# Fitting a minibinder to a CBS domain-containing protein

How can a small protein grip a surface that mixes exposed aromatic rings and methionines with charged side chains? Burying the oily groups is favorable, but any charge buried alongside them needs a partner to replace the water it loses. This is the problem posed by a site on a CBS domain-containing protein from Thalassolituus.

The target sequence: MRNKSLKAGDLINGEVFVAHEGWTIQRLADFFVSHDISAVPVVADDHKLVGVVSVSDVFRFNSLDINEKEAALSRLYRREYDMKVPEEDLKNWVKDINKSCMVYQIMTPDVITIDVNDDIKVVADTILEKHIHRVFVTRDGNVAGVITAMDLIRFVFHRSAEFCADERECMV

The starting binder, of 82 residues: MKFDDYSVEREDDRYVVRVRHGEDEFVARAEIVDGRAVIVVRRNGREERRVVSDEPSDSVDSGQSYYGLHVIKRVIRRLERE

Computed backbone of the complex, before any changes:
């Protein structure tokens, strides 16, 4: 390969849609439709990356019946805060989940990230070892982009084809 | 996260979340300002965080109060890193 070290930042194109953890589920659904996307990183009010949310997360939550929705929300607060949410509050939330529930309640809070200055090999190792299809790239904790396994494959293939065209190998 | 103590109370048309954690007391108030939900978090009486929804909202319900709790968690996590 070249002597130059390639970084995660070299593979991102700079624009990435983000959702905010305090959005309502309705706002998130509208966002997915408006931008024709299926998954986005989630940021807190200080713009730091705190999770990821997908159309599948919204669909899965919406497909639960009323008792299952209440149980899911109750489990979240028990687990995250050691807190018992009053049944009245749970019932009010599930009456209108689109307006009363928020992204942070359905998102995946454990997001695997790569810093923009990490070597591209770290990106590949992370995708393979963690069995994931994408990593979010950060700069000082802020979202800088996303790299998919397909992006990595395209990048390697494009460079291989370019080098092969210049150094065409003899047939054996 | 386990708080040392907490309460979520409705006061008139707004909600107040109180959290005690270590030597600090946090208070989150959620209310409607100019048609948007605003959550203000104070740590020992001093404003620490302000979150303004970019969505119009007609009312404050327990959902906003529990989001206030979540904002307090974010503030605590940030302070522990500093």
């Amino acid at each position: 390969m070249r002597n130059k070290s390639l970084k995660a930042g070299d593979l991102i194109n700079g624009e990435v849609f983000v959702a905010h953890e305090g959005w309502t589920i309705q706002r998130l659904a509208d966002f997915f439709v408006s931008h024709d996307i299926s998954a986005v990183p989630v940021v807190a009010d200080d713009h730091k990356l705190v999770g990821v949310v997908s159309v599948s997360d919204v669909f899965r939550f919406n497909s639960l019946d009323i008792n299952e929705k209440e149980a899911a929300l109750s489990r979240l607060y028990r687990r995250e805060y050691d807190m018992k949410v009053p049944e009245e509050d749970l019932k009010n939330w599930v009456k209108d989940i689109n307006k009363s529930c928020m992204v942070y309640q359905i998102m995946t809070p454990d997001v695997i990230t790569i810093d923009v200055n990490d070597d591209i090999k770290v990106v590949a190792d992370t995708i393979l070892e963690k069995h994931i299809h994408r990593v979010f790239v950060t700069r000082d904790g802020n979202v800088a982009g996303v790299i998919t396994a397909m992006d990595l494959i395209r990048f390697v293939f494009h460079r291989s084809a370019e080098f092969c065209a210049d150094e065409r190998e003899c047939m054996v | 996260m386990k708080f040392d103590d907490y309460s979520v109370e409705r006061e008139d048309d707004r909600y107040v979340v109180r959290v005690r954690h270590g030597e600090d007391e946090f208070v989150a108030r959620a209310e409607i300002v100019d048609g948007r939900a605003v959550i203000v978090v104070r740590r020992n009486g001093r404003e620490e965080r302000r979150v303004v929804s970019d969505e119009p909202s007609d009312s404050v319900d327990s959902g906003q109060s529990y989001y206030g709790l979540h904002v307090i968690k974010r503030v605590i996590r940030r302070l522990e890193r500093e």

All structures here are predictions, and every effect on binding is computed from them rather than measured. Each trial makes its swaps in the binder and is compared with the incumbent, the best design so far.

## The polar rim and the N-terminal edge

What happens to binding with glutamate 55 to aspartate and arginine 74 to histidine? It is predicted to go down. From a binder loop, Glu55 hydrogen-bonds to target Thr24, backbone included, and rests against target Arg27. The shorter aspartate only grazes Arg27. On the binder's helix, Arg74 forms a salt bridge with target Glu21 and lies against target Val50, whereas histidine hydrogen-bonds to Glu21 and misses the valine. Both swaps sacrifice reach, and either could explain the loss.

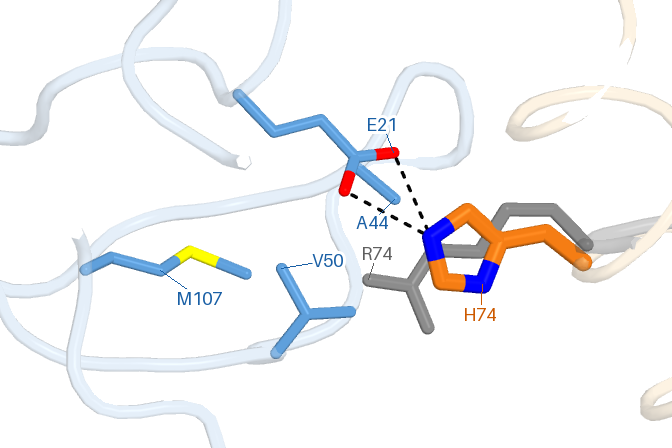
Arginine 74 to histidine near target Glu21, Ala44, Val50 and Met107, with the old side chain gray, the new one orange and target residues blue. These views use one predicted model apiece and draw its polar contacts as dashes; the text goes by what most predictions agree on, which may be fewer bonds.

What is the expected effect of arginine 49 to tyrosine and aspartate 54 to valine? Binding is likely impaired. On the binder's fifth strand, position 49 trades a salt bridge with target Asp45 for a hydrogen bond to the backbone of target Asp46. Loop position 54 trades its bridge with target Arg27 for nonpolar contact with Arg27 and neighboring Trp23. Binder Glu55 takes over that bridge and binder Tyr67 bonds to target Glu21, but these gains apparently cannot repay the lost charges.

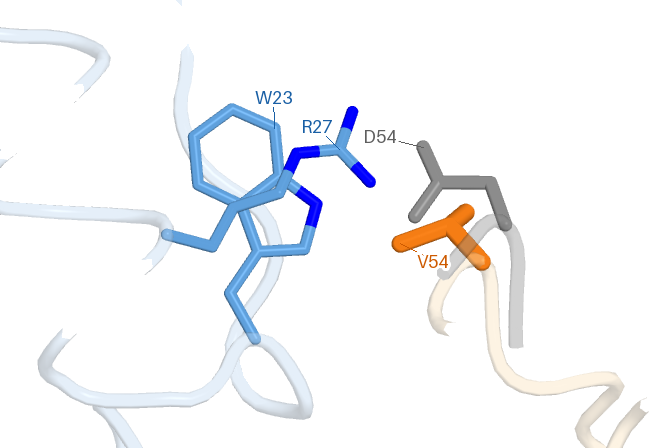
Aspartate 54 to valine beside target Trp23 and Arg27.

How should phenylalanine 3 to leucine with tyrosine 6 to phenylalanine rank against the incumbent? The prediction puts them level. In the binder's N-terminal loop, Leu3 only brushes target Tyr81, which the phenylalanine leans on. On the first strand, Phe6 covers target Met83 as the tyrosine does. Neither the ring at 3 nor the hydroxyl at 6 seems essential, and the incumbent stays.

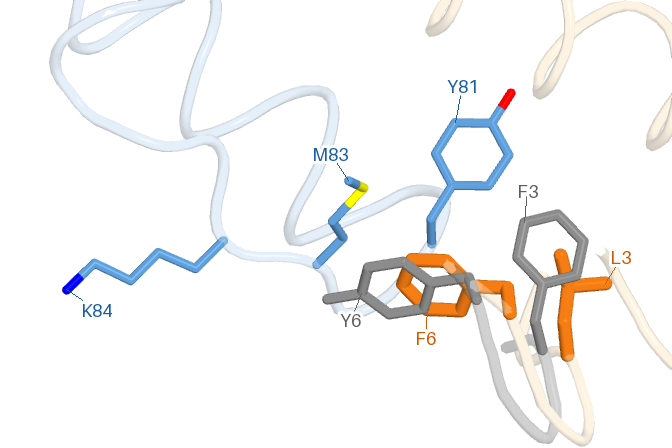
Tyrosine 6 to phenylalanine and phenylalanine 3 to leucine, with target Tyr81, Met83 and Lys84.

## The helix and its neighbors

Does the binder bind better with phenylalanine 3 to methionine and leucine 69 to tryptophan? No, it is predicted to bind far worse. Met3 has no steady hold on the target. Trp69, on the helix, meets the same target residues as leucine, Tyr81 and Met83. Elsewhere, the backbone hydrogen bond from binder Met1 to target Glu80 disappears, as does the bond from binder Ser62 to target Trp93. The bulky indole may wedge the surfaces apart, though its effect cannot be separated from that of Met3.

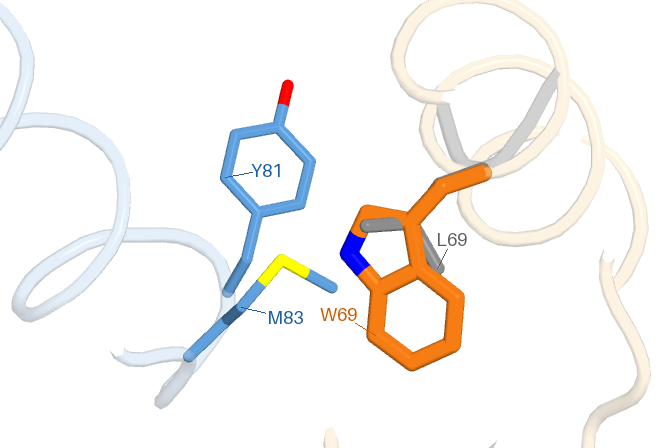
Leucine 69 to tryptophan beside target Tyr81 and Met83.

Where does binding go with aspartate 4 to glutamate and serine 65 to methionine? It is expected to stay put. Position 4, on the first strand, makes no lasting contact with either acid, and Met65 on the helix just reaches target Asp89. Binder Ser62 now rests on target Trp93 without a hydrogen bond, and binder Leu69 picks up target Tyr77. These peripheral swaps seem to change little and are not kept.

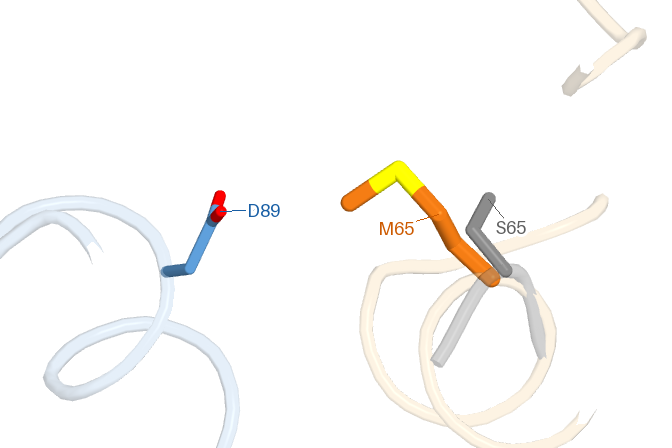
Serine 65 to methionine near target Asp89.

What outcome is expected from glutamate 55 to lysine and arginine 74 to proline? Predicted binding is severely impaired. Lys55 touches target Thr24 without the glutamate's hydrogen bonds, and it brings a positive charge to a loop facing target Arg27. Pro74 gives up target Glu21 and Val50 and, lacking an amide hydrogen, may distort the helix. The salt bridges from binder Arg49 and Arg78 to target Asp45 and Asp46 also vanish, suggesting that the whole charged rim is disturbed.

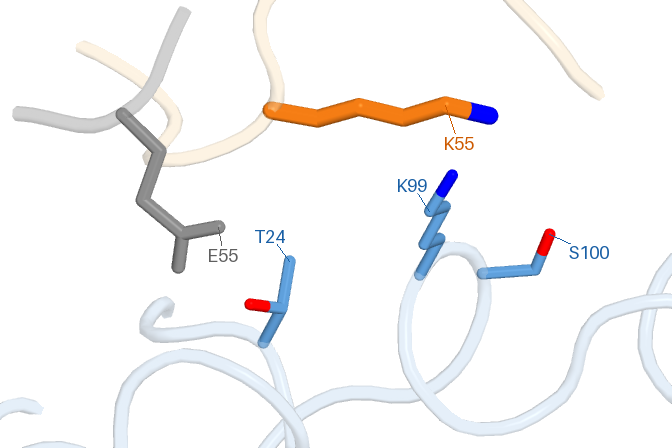
Glutamate 55 to lysine, with the old binder laid onto the new pose and target Thr24, Lys99 and Ser100 drawn.

Where does valine 8 to tyrosine with lysine 73 to glycine rank? It ranks above the incumbent in predicted binding, and both swaps carry forward. Val8 on the first strand has no steady contact, but tyrosine reaches target Pro86 and hydrogen-bonds to target Asp89. Gly73 on the helix surrenders the lysine's salt bridge with target Glu80 and most of its contact with target Tyr81.

Around them, binder Met1 settles on target Tyr81, binder Leu69 meets target Tyr77, and binder Tyr66 gains a backbone hydrogen bond with target Tyr104. Binder Ser62 and Tyr66 loosen their hold on target Trp93. The gain may come from the new ring, from room freed by removing the lysine, or from both.

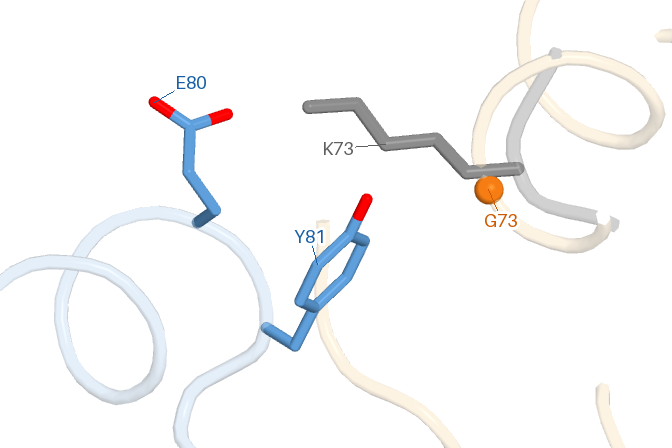
Lysine 73 to glycine beside target Glu80 and Tyr81.

Is binding stronger with glutamate 55 to glutamine and tyrosine 67 to lysine? No, it is modelled as much weaker. Gln55 has the glutamate's length but no charge, and it loses the hydrogen bonds to target Thr24. On the helix, Tyr67 lies across target Gly22, Met102 and Tyr104, while lysine keeps Gly22 and Met102 but loses Tyr104. A flexible, charged chain is plausibly a poor substitute for a flat ring here, although both swaps may contribute.

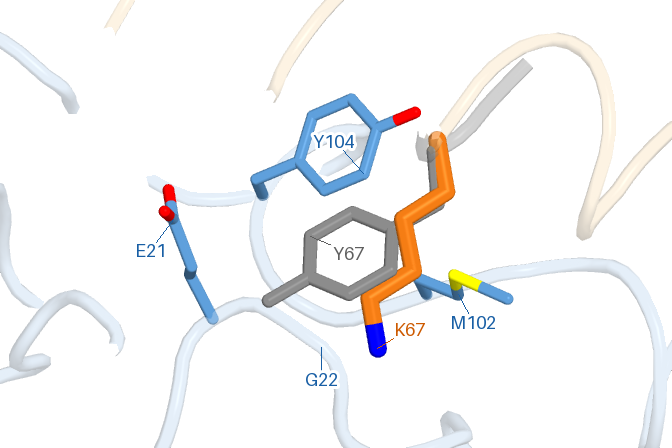
Tyrosine 67 to lysine among target Glu21, Gly22, Met102 and Tyr104.

What becomes of binding with aspartate 61 to asparagine and leucine 69 to glutamate? It likely falls. Asn61, in the loop before the helix, turns a glancing contact with target Lys99 into a hydrogen bond to its backbone. Glu69 keeps target Met83 but loses target Tyr77. Binder Arg10 gains a salt bridge with target Asp89, yet the cost of placing a carboxylate in an oily patch may outweigh the new bonds.

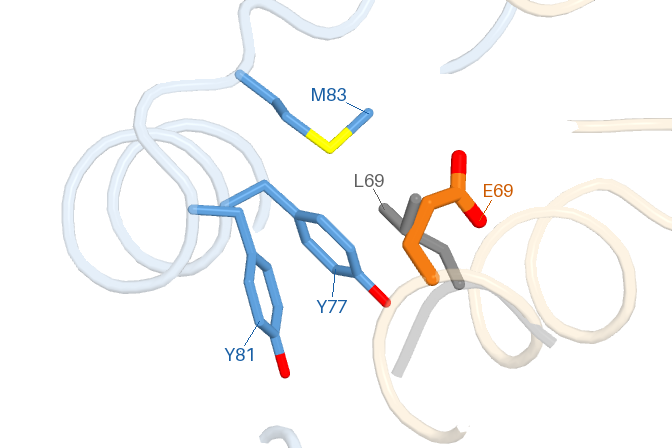
Leucine 69 to glutamate near target Tyr77, Tyr81 and Met83.

## The loops and the target's aromatic patches

What should be expected of aspartate 54 to glutamate with glycine 73 to lysine? Binding is likely impaired. The incumbent's Asp54 only skims target Trp23 and Arg27, whereas glutamate hydrogen-bonds to the first and forms a salt bridge with the second. Lys73 regains target Glu80 and Tyr81. However, binder Arg77 loses its own bridge to that glutamate, binder Met1 leaves that tyrosine, and binder Glu55 loses its bond to the backbone of target Thr24. The lysine may simply displace useful neighbors, though this pair cannot establish that.

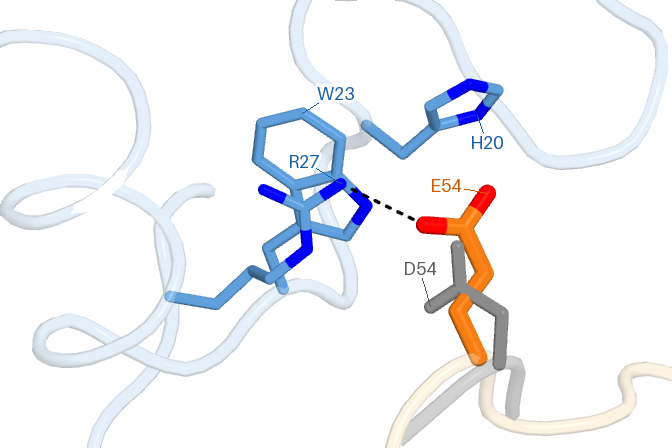
Aspartate 54 to glutamate near target His20, Trp23 and Arg27.

How does methionine 1 to alanine with glutamate 55 to glutamine rank? It is predicted to fall below the incumbent. At the binder's N-terminus, Ala1 loses both the contact with target Tyr81 and the backbone hydrogen bond to target Glu80, so the methionine may help hold the chain end in place. Gln55 again fails to bond to target Thr24. The drop is smaller than when Gln55 accompanies Lys67, hinting that the lysine carries a cost of its own.

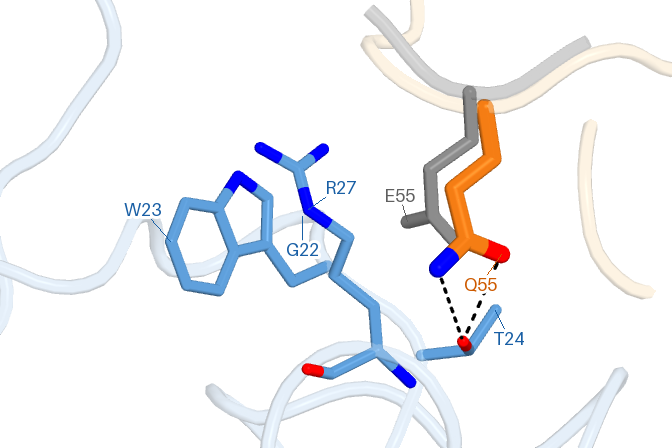
Glutamate 55 to glutamine with target Gly22, Trp23, Thr24 and Arg27.

Do lysine 2 to histidine and leucine 69 to isoleucine strengthen binding? No, it is computed to be about the same, and the incumbent stays. In the N-terminal loop, His2 hydrogen-bonds to target Asp82, which the lysine rests against. Ile69 keeps target Tyr77 and Met83 and adds target Tyr81. Together with the tryptophan and glutamate trials, this suggests that position 69 suits a medium-sized aliphatic side chain.

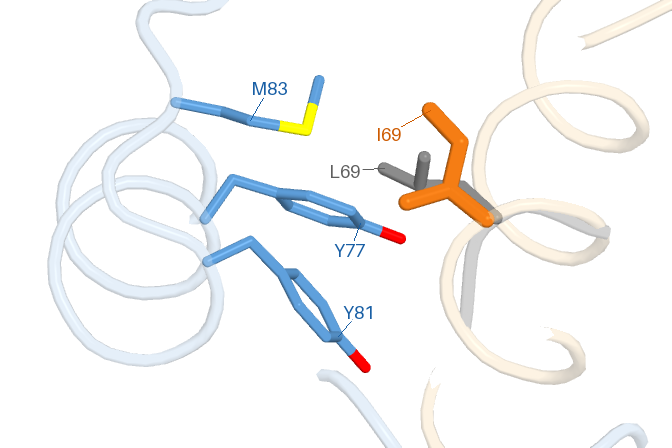
Leucine 69 to isoleucine among target Tyr77, Tyr81 and Met83.

What happens with serine 62 to asparagine and histidine 70 to isoleucine? Predicted binding drops sharply. Both positions lie on the helix. At 62, either residue makes only light contact with target Asp89, Asn92 and Trp93. His70, however, hydrogen-bonds to target Glu21 and Tyr81 while resting on target Tyr104. Isoleucine touches both tyrosines but cannot supply those bonds, and the grip of binder Glu55 also loosens. The contacts point to the lost imidazole, although it is not tested alone.

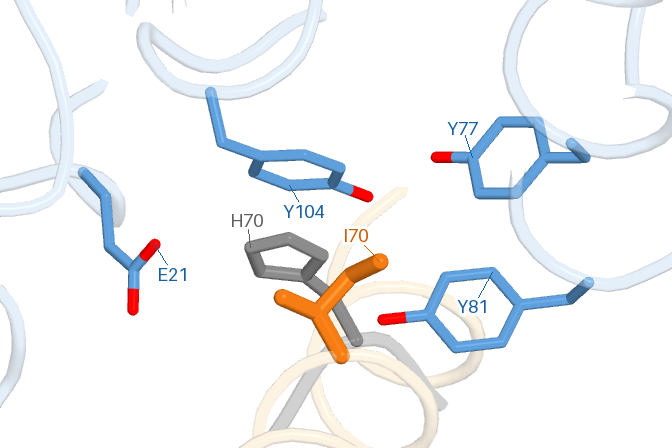
Histidine 70 to isoleucine among target Glu21, Tyr77, Tyr81 and Tyr104.

What is the expected result of phenylalanine 3 to valine and tyrosine 67 to isoleucine? Binding is likely impaired by a wide margin. The variant has no reliably predicted placement on the target, so there are no new contacts to interpret. The swaps remove the rings that cover target Tyr81 and the patch of target Gly22, Met102 and Tyr104. Since leucine is tolerated at 3, suspicion falls more on Ile67, whose branched shape may fit that patch badly.

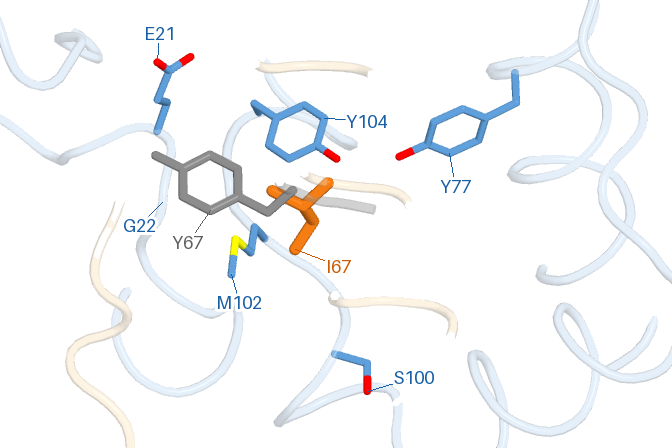
Tyrosine 67 to isoleucine with target Glu21, Gly22, Tyr77, Ser100, Met102 and Tyr104.

How should aspartate 54 to glutamate with glycine 63 to serine be ranked? The prediction places it above the incumbent, and both swaps carry forward. Glu54 again reaches target Trp23 and Arg27. Near the start of the helix, Ser63 nestles against target Trp93 and Ser100, where glycine offers little contact. Binder Asp61 now hydrogen-bonds to target Ser100, and binder Ser62 to target Asp89 and Trp93.

In exchange, binder Tyr8 and Tyr66 lose their bonds to target Asp89, and binder Glu55 loses its bond to the backbone of target Thr24. Glu54 loses when paired with Lys73 and wins with Ser63, so the partner swap matters and the glutamate's own contribution remains uncertain.

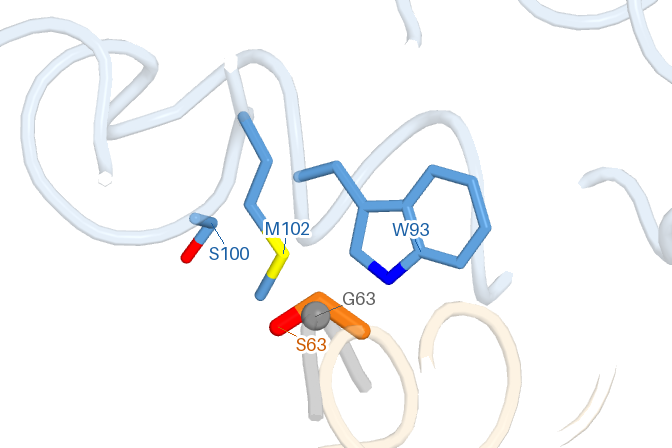
Glycine 63 to serine beside target Trp93, Ser100 and Met102.

Does the binder do better with tyrosine 66 to phenylalanine and tyrosine 67 to glutamate? No, it is expected to bind far worse, and no dependable complex emerges. In the incumbent, Tyr66 lies against target Tyr77, Val85 and Trp93, and Tyr67 against target Glu21, Gly22, Met102 and Tyr104. Phe66 removes only a hydroxyl, while Glu67 removes a ring and would bring a negative charge near target Glu21. That makes Glu67 the likelier cause, without clearing Phe66.

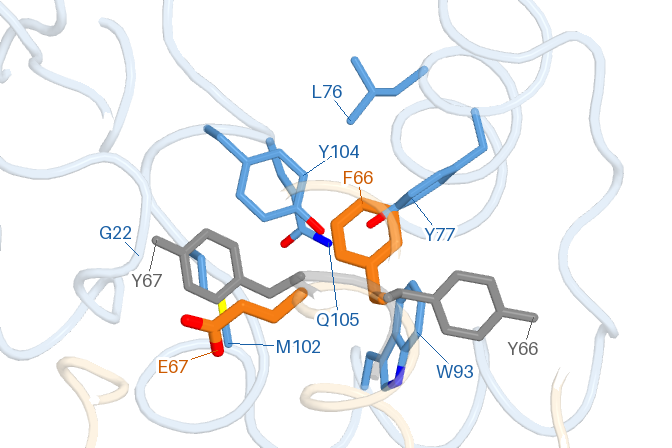
Tyrosine 66 to phenylalanine and tyrosine 67 to glutamate, with the variant laid onto the earlier design's pose and target Gly22, Leu76, Tyr77, Trp93, Met102, Tyr104 and Gln105 drawn.

## The assembled interface

The best design overall combines valine 8 to tyrosine, aspartate 54 to glutamate, glycine 63 to serine and lysine 73 to glycine. Its interface is modelled with confidence, and its predicted binding is far better than that of the starting binder.

Its sequence: MKFDDYSYEREDDRYVVRVRHGEDEFVARAEIVDGRAVIVVRRNGREERRVVSEEPSDSVDSSQSYYGLHVIGRVIRRLERE

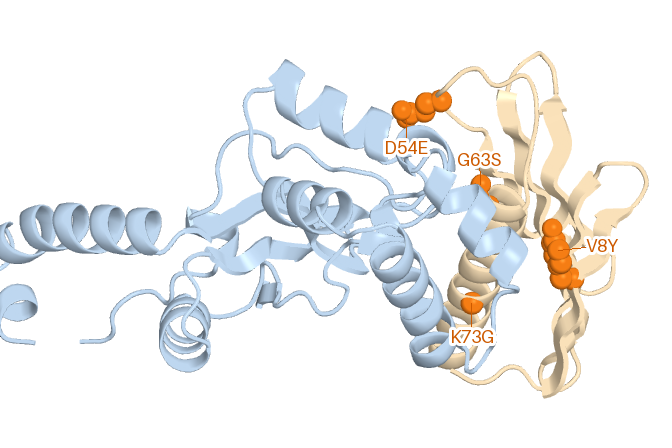
The whole final complex, with the target pale blue, the binder pale orange and the side chains that differ from the start as orange spheres.

## What this target wants

Because the swaps come in pairs, these preferences are inferences. The predictions favor a binder helix that covers the target's aromatic and methionine surface, with Tyr66 against target Tyr77, Val85 and Trp93, and Tyr67 over target Gly22, Met102 and Tyr104. They favor leucine or isoleucine at 69, and a histidine at 70 that can bond to target Glu21 and Tyr81. Small serines at 62 and 63 suit the area around target Trp93. Glycine at 73 arrives with tyrosine at 8, but that tyrosine is not among the final design's main contacts.

At the rim, the predictions favor long, complementary charges: binder glutamates at 54 and 55 facing target Trp23, Thr24 and Arg27, and binder arginines at 49, 74, 77 and 78 facing target Asp45, Glu21, Glu80 and Asp46, respectively. Binder Met1 appears to secure the edge at target Glu80 and Tyr81, while positions 2, 3, 4, 6 and 65 tolerate some change.

The predictions disfavor removing the ring at 67, placing bulk or an acid at 69, making 70 nonpolar, restoring lysine at 73, replacing Arg74 with histidine or proline, and shortening, neutralizing or reversing the charge of Glu55.